Client: This site mixes exposed hydrocarbon with amides, hydroxyls and charges. How does a binder cover the greasy parts without stranding polar groups?

Consultant: That is the problem posed by this DUF2442 domain-containing protein from Ruminococcus. Every structure and outcome here is a computed prediction, untested by experiment.

Client: The target is MKTVISVQPLSNYRLLLEFDNGEKRIGDISPLLAKPVFTFLKDTVFFNAVYIECGAVTWKDQNGNEVDICPDKLYMDSVPA

My starting antibody Fv is VH: QVQLQQSAAELARPGASVKMSCKASGYTFTRNEMHWIKQRPGQGLEWIGYILPNVGFTEYNQKFRDKTTLTADKSSSTAYMQLSSLTSEDSAVYYCARFNHDYQQLLYWGQGTLVTVSA VL: QAVVTQESALTTSPGETVTLTCRSSTGAITETMSANWVQEKPDHLFTGLIGGTKNRFPGVPARFSGSLIGDKAALTITGAQTEDEAIYFCALGLGPYTVFGGGTKLTVL

Predicted structure:
């Protein structure tokens, strides 16, 4: 199981990620923005407030609810940094 | 105060290479993308690419991919751009600009480095 | 590849409201393109004004605002001033790339 140990927002709805295996990868979040649960991230104030919770990339939406991405999915969909 | 200080103007011959610098202060150099932009006289802006100094990750405009090399030295907070195989079309002012990823705004720009390519 | 188009020139007067627009050849501009507005004043002095389509940097005068209007991104100057005479560039994030428009020369008479 991969977990994310650090995250930094990049331009154009992308993330710089470090996984617990030491790899640094780039995740493109823009395809997810079409999904209702993630549409709040179109506002870059929300997008840039990303953090790690229990090894997963996490945000809080407008209502304070936590929204996360499965770390294994994010690893598979990212590219090497 | 964010400041980007670029190196002095370059005069070069066709076929040569030049390497210019952009020294950053007033923010966390390693965690912010440094973008490079070209402006030929009387023309608009062309985006060249960026480097993320923390890991050396780069993205290039396809037009400049074979022309340019972006690097950074974290210890001196300095980004570099090398132009190779110079032609007269490379004569321009080149800017570094910091992109604030927190808000995707607030491009702080250097003063520009003039490159003149002449026979 | 994508072309970003702006008005080549606009003229306004002090106190008037003027709107500059930015259009993408790829279709309607969305919030995910994170439109940026940059001001060029004489002697190649570049300053960012707006990012993320509508986010004004604290220190940029409140008369500058960014929005989406129809298919376009827009920069509106409410109560233009003579010092606002400049060239204004928009830039769009298109995937990993940034694409600049051709710039709009704003004249304030």
């Amino acid at each position: 199981m991969k977990t994310v140990i650090s995250v930094q927002p990049l331009s154009n709805y992308r993330l710089l990620l470090e996984f617990d295996n030491g790899e640094k990868r780039i995740g493109d979040i823009s395809p997810l923005l079409a999904k209702p649960v993630f549409t709040f991230l179109k506002d870059t104030v929300f997008f840039n407030a990303v953090y790690i919770e229990c090894g997963a990339v996490t945000w809080k939406d407008q209502n304070g609810n936590e929204v996360d991405i499965c770390p294994d999915k994010l690893y598979m969909d990212s590219v090497p940094a | 105060q964010v400041q980007l200080q670029q190196s002095a103007a370059e005069l070069a011959r066709p076929g040569a290479s030049v390497k210019m610098s952009c020294k950053a202060s007033g923010y966390t150099f390693t965690r912010n993308e440094m973008h490079w932009i070209k402006q030929r006289p009387g023309q608009g802006l062309e985006w060249i690419g960026y480097i993320l100094p923390n890991v050396g990750f780069t993205e290039y405009n396809q037009k400049f991919r074979d022309k340019t090399t972006l690097t950074a030295d974290k210890s001196s907070s300095t980004a570099y751009m090398q132009l190779s195989s110079l032609t007269s079309e490379d004569s321009a002012v080149y800017y570094c600009a910091r992109f604030n990823h927190d808000y995707q705004q607030l491009l702080y720009w250097g003063q520009g480095t003039l490159v003149t390519v002449s026979a | 590849q994508a072309v970003v188009t702006q008005e080549s020139a606009l003229t306004t007067s002090p106190g008037e409201t003027v709107t500059l627009t930015c259009r993408s050849s790829t279709g309607a501009i969305t919030e995910t393109m994170s439109a940026n507005w940059v001001q060029e004043k004489p002697d190649h002095l570049f300053t960012g004004l707006i990012g993320g389509t509508k986010n004004r940097f604290p220190g940029v005068p409140a008369r500058f605002s960014g929005s989406l209007i129809g298919d376009k991104a827009a920069l509106t100057i409410t109560g233009a001033q003579t010092e606002d005479e400049a060239i204004y560039f928009c830039a769009l994030g298109l995937g990993p790339y940034t694409v600049f428009g051709g710039g709009t020369k704003l004249t304030v008479l």

I number sequentially along each chain, with HC for heavy and LC for light. Does binding survive LC Tyr97 to Leu intact?

Consultant: Yes, it is predicted intact. This CDR-L3 position loses its backbone hydrogen bond to target Asn12, which therefore seems dispensable. The starting Fv remains the working design.

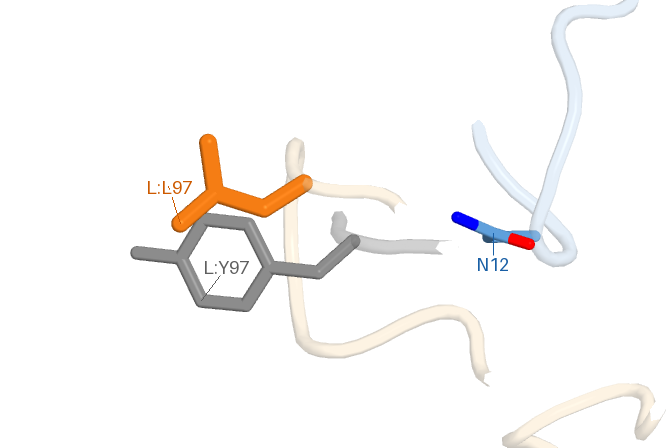
LC Tyr97 to Leu beside target Asn12, with the old side chain gray, the new orange and the target blue. Throughout, dashed lines are the polar contacts of just the one model drawn; the text counts only contacts that most of the models share.

Client: Is LC Thr32 to Ile with LC Gly93 to Gln worth synthesizing for tighter binding?

Consultant: Probably not; predicted binding looks unchanged. In CDR-L1, Ile32 keeps contact with target Tyr13 and Leu33 and adds Lys42. In CDR-L3, Gln93 hydrogen-bonds to the backbone of target Asn12, which glycine only grazes. Despite the extra contacts, neither edit is kept.

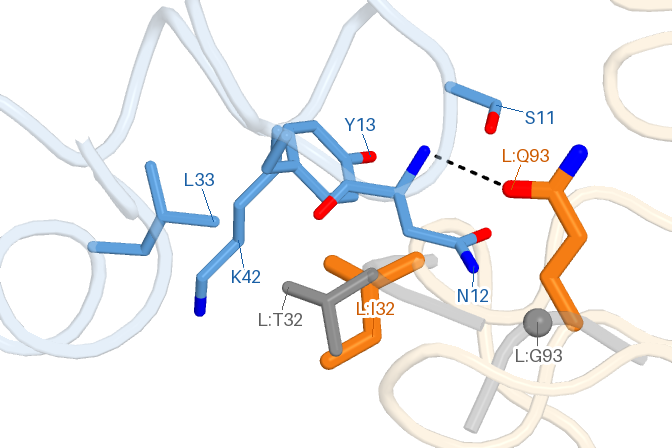
LC Thr32 to Ile and Gly93 to Gln near target Asn12, Tyr13, Leu33 and Lys42.

Client: Does HC Phe57 to Met with HC Tyr103 to Ala reduce affinity?

Consultant: No, modelled affinity seems steady, and the working design stands. Methionine in CDR-H2 covers target Ile26 and Ala81 as phenylalanine does, suggesting that this patch accepts different hydrophobic shapes. Position 103 in CDR-H3 has no lasting target contact either way.

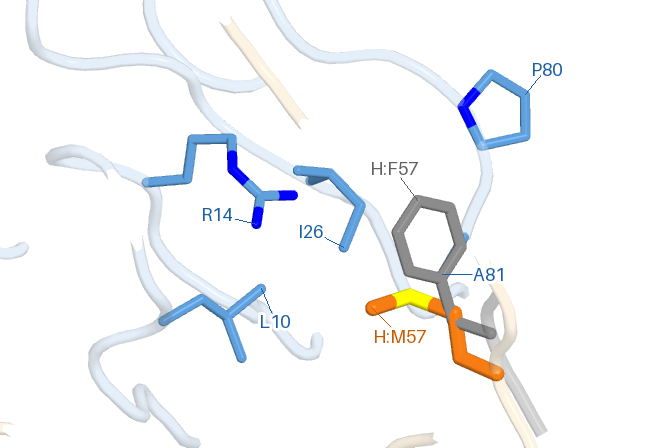
HC Phe57 to Met near target Leu10, Ile26 and Ala81.

Client: Does binding survive HC Phe99 to Leu with LC Gly93 to Trp?

Consultant: Yes, and it is predicted to improve, so both enter the working design. Leu99 in CDR-H3 still rests against target Ser11. Trp93 lies against target Asn12 and Arg14, and LC Ser34 gains a hydrogen bond to Asn12 while LC Gly95 loses one. A broad indole plausibly suits flat amide and guanidinium groups, though the edits share the credit.

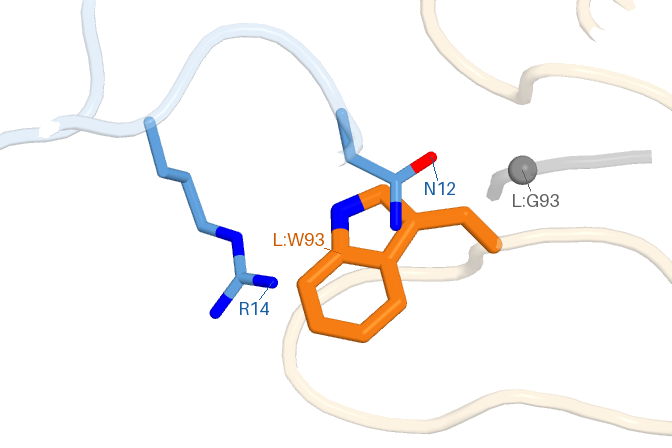
LC Gly93 to Trp beside target Asn12 and Arg14.

Client: Is HC Tyr50 to Phe with HC Leu99 to Val worth making?

Consultant: Probably not; computed binding is about level, so neither stays. Without its hydroxyl, position 50 in CDR-H2 trades a hydrogen bond to target Arg14 for packing, and the shorter valine hardly reaches target Ser11.

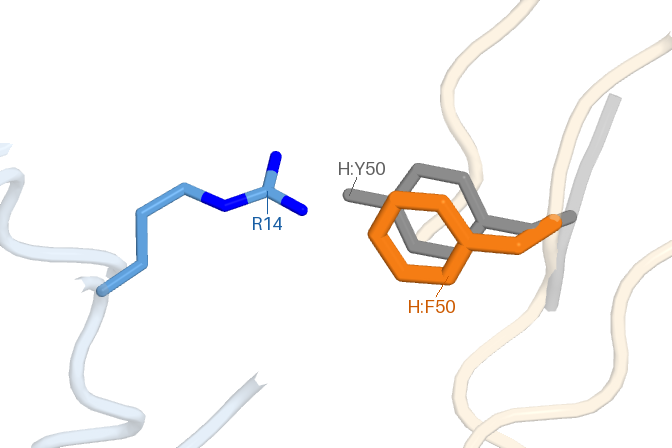
HC Tyr50 to Phe beside target Arg14.

Client: Does HC Leu99 to Tyr with HC His101 to Leu reduce affinity?

Consultant: No, predicted affinity rises, and both carry forward. Tyr99 maintains the contact with target Ser11. Leu101, also in CDR-H3, keeps the backbone hydrogen bond to target Asn48 and adds packing against Leu10 and Ser11. Hydrocarbon may suit that strand better than a polar imidazole, but neither edit is isolated.

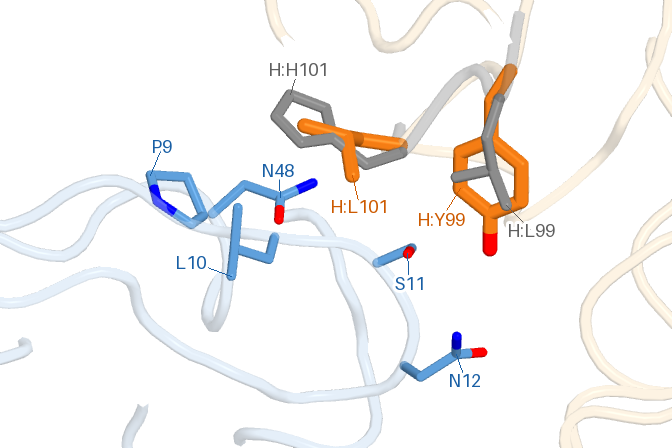
HC Leu99 to Tyr and His101 to Leu near target Pro9, Leu10, Ser11 and Asn48.

Client: Does binding survive LC Trp93 to Gln intact?

Consultant: No, it is predicted to weaken, so tryptophan stays. Glutamine touches target Asn12 and hydrogen-bonds to its backbone, but leaves Arg14. This single edit suggests that a broad ring is worth more here than an added hydrogen bond.

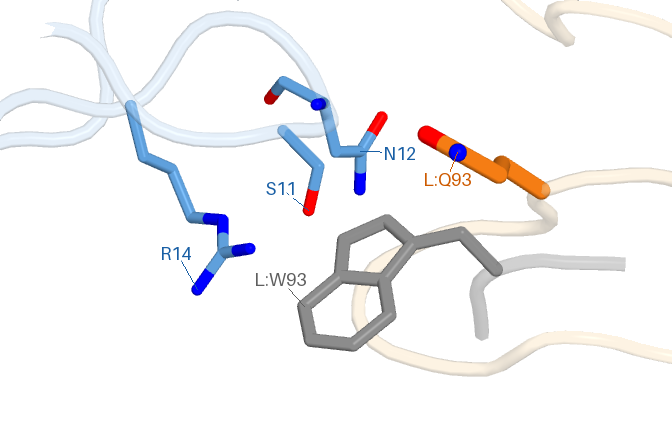
LC Trp93 to Gln near target Ser11, Asn12 and Arg14.

Client: Is HC Tyr50 to Met worth synthesizing?

Consultant: Yes, likely worth it: predicted binding improves greatly, and it joins the working design. Methionine gives up the hydrogen bond to target Arg14 and only brushes that residue, so the contacts don't explain the gain. Since the phenylalanine variant brought no benefit, perhaps a flexible chain relieves crowding caused by either ring.

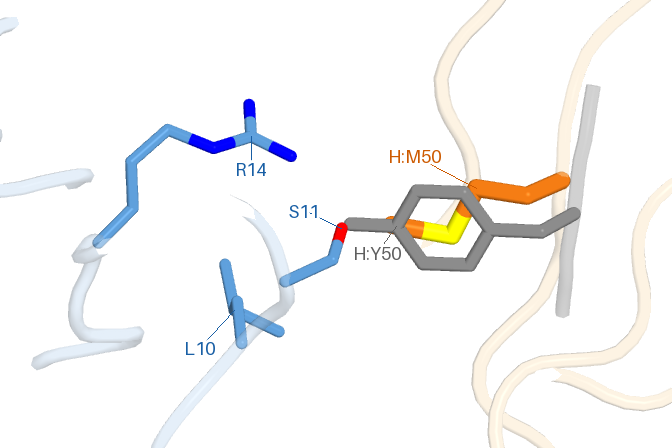
HC Tyr50 to Met near target Leu10, Ser11 and Arg14.

Client: Does HC Asn54 to Ser with HC Phe57 to Leu reduce affinity?

Consultant: No, modelled affinity holds, but neither is adopted. Serine in CDR-H2 loses the hydrogen bond to target Gln8. Phe57 by now covers target Leu10, Leu16, Ile26 and Ala81. Leucine misses Leu16, but HC Val55 picks it up, possibly compensating.

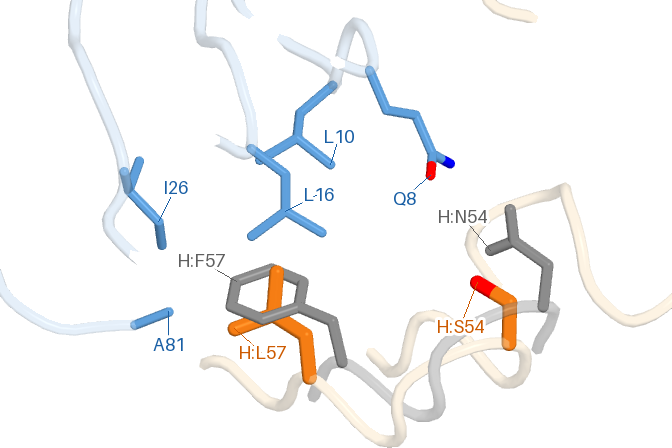
HC Asn54 to Ser and Phe57 to Leu near target Gln8, Leu10, Leu16 and Ile26.

Client: Does binding survive HC Val55 to Ala with HC Phe57 to Leu?

Consultant: Yes, it is expected to stay intact, and the working design is unchanged. Both valine and alanine only skim the target, and Leu57 again lets go of target Leu16. Nothing takes over this time, so that contact appears optional.

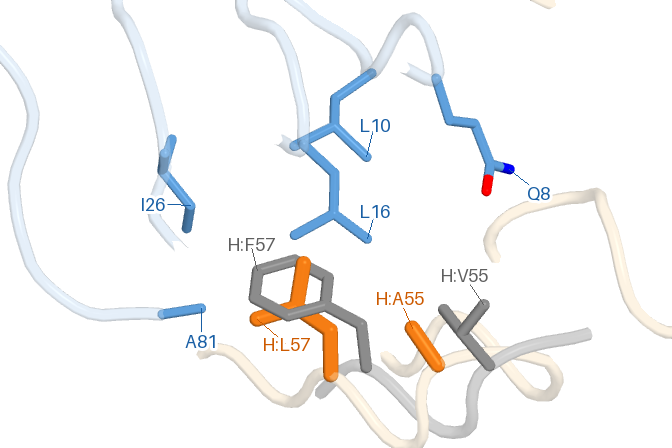
HC Val55 to Ala and Phe57 to Leu near target Gln8, Leu10, Leu16 and Ile26.

Client: Is HC Asn54 to Ser worth making alone?

Consultant: Probably not; predicted binding is much the same, so asparagine stays. The hydrogen bond to target Gln8 goes again, perhaps cheaply because water can replace it.

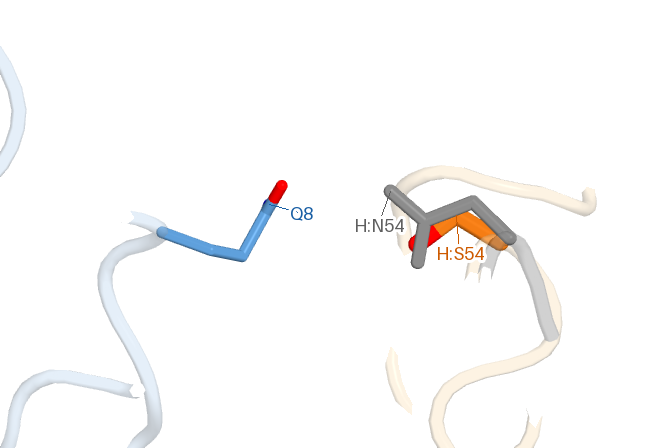
HC Asn54 to Ser beside target Gln8.

Client: Does HC Leu107 to Ala with LC Leu94 to Phe reduce affinity?

Consultant: Yes, computed affinity falls, and both are dropped. Neither position, in CDR-H3 and CDR-L3, holds a target contact before or after. Contacts shift around target Gln8 and Leu10, so I suspect an indirect effect on loop support.

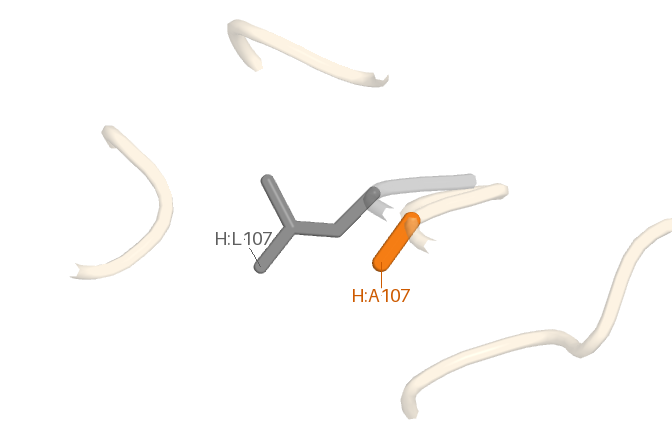
HC Leu107 to Ala, with no target residue close enough to draw.

Client: Does binding survive HC Phe57 to Leu with HC Tyr99 to Asn?

Consultant: No, it is predicted to weaken sharply, and the pair is discarded. Asn99 scarcely meets target Ser11, and HC Gln104 loses a hydrogen bond to target Tyr13. Leu57 behaves as in the earlier, tolerated variants, so suspicion falls on asparagine. Valine also pulled away from Ser11 without evident harm, so polarity may matter more than lost reach.

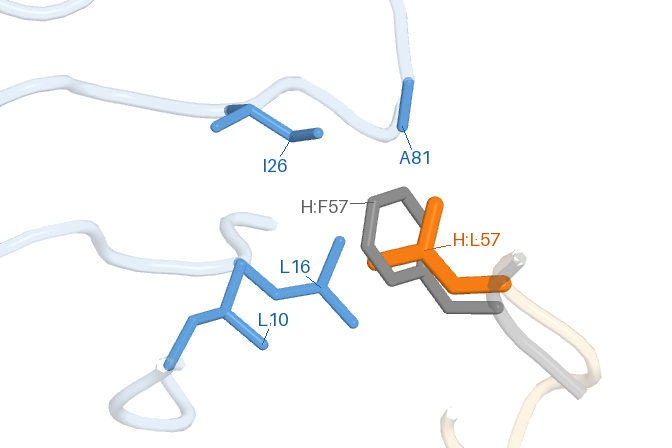
HC Phe57 to Leu near target Leu10, Leu16, Ile26 and Ala81.

Client: Is LC Glu31 to Asp worth synthesizing?

Consultant: Probably not; modelled binding looks unchanged, so glutamate stays. This CDR-L1 residue only grazes target Tyr13 and Lys42, and the shorter aspartate grazes just Tyr13, so there is little to lose.

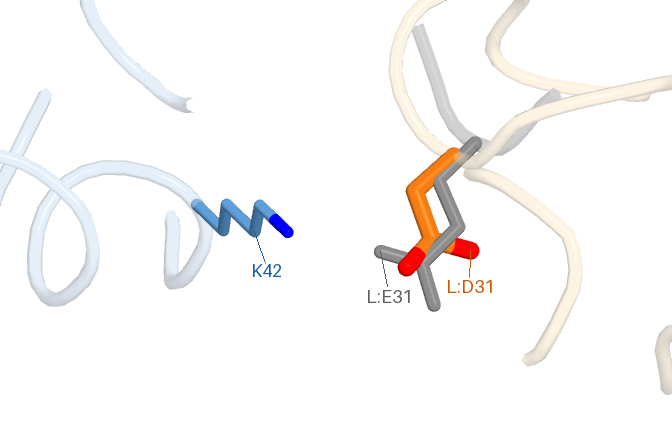
LC Glu31 to Asp near target Lys42.

Client: Does HC Leu52 to Phe with LC Ser34 to Asn reduce affinity?

Consultant: Yes, predicted affinity drops, so neither is kept. Asn34 in CDR-L1 preserves the hydrogen bond to target Asn12. Phe52 in CDR-H2 extends from target Gln8 onto Leu10 and Leu16, but HC Asn54, Phe57 and Leu101 each lose a contact. The ring may crowd its neighbors, though either edit could be responsible.

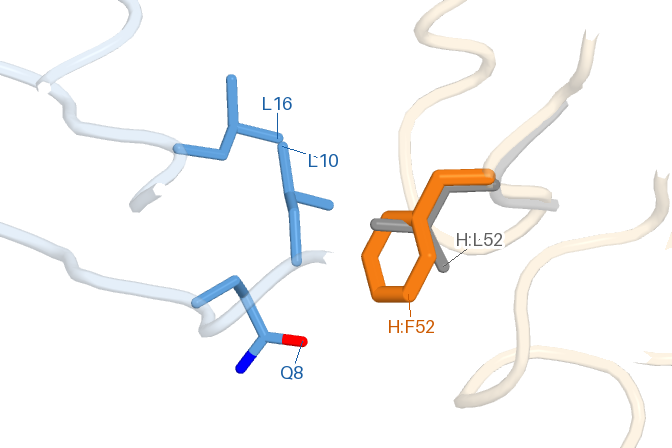
HC Leu52 to Phe near target Gln8, Leu10 and Leu16.

Client: Which design comes out best?

Consultant: The one with HC Tyr50 to Met, Phe99 to Tyr and His101 to Leu, plus LC Gly93 to Trp. It is predicted to bind far better than the start, with a confidently modelled interface.

Its sequence is VH: QVQLQQSAAELARPGASVKMSCKASGYTFTRNEMHWIKQRPGQGLEWIGMILPNVGFTEYNQKFRDKTTLTADKSSSTAYMQLSSLTSEDSAVYYCARYNLDYQQLLYWGQGTLVTVSA VL: QAVVTQESALTTSPGETVTLTCRSSTGAITETMSANWVQEKPDHLFTGLIGGTKNRFPGVPARFSGSLIGDKAALTITGAQTEDEAIYFCALWLGPYTVFGGGTKLTVL

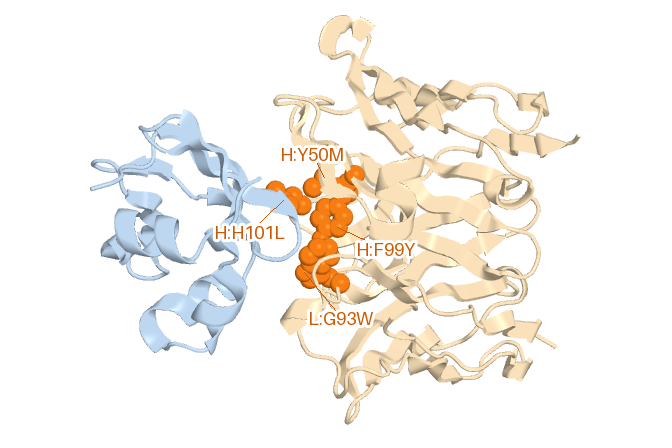
The final complex, target pale blue and binder pale orange, with changed side chains as orange spheres.

Client: What does this target want from a binder?

Consultant: The predictions favor tryptophan at LC 93 against target Asn12 and Arg14, and flexible methionine at HC 50. They favor HC Tyr99 and Leu101 together along target Pro9 to Ser11, and a hydrophobic HC 57 over target Leu10, Ile26 and Ala81.

Polar partners surround these in the model: HC Glu33 meets target Ser11, HC Glu59 pairs with Arg14, HC Asp102 reaches Thr44 and Asn48, HC Gln104 meets Tyr13, and LC Ser34 meets Asn12.

The predictions argue against glutamine at LC 93 and probably asparagine at HC 99. They also suggest caution with extra bulk at HC 52 or LC 34, and with loop residues that may support the interface without touching the target.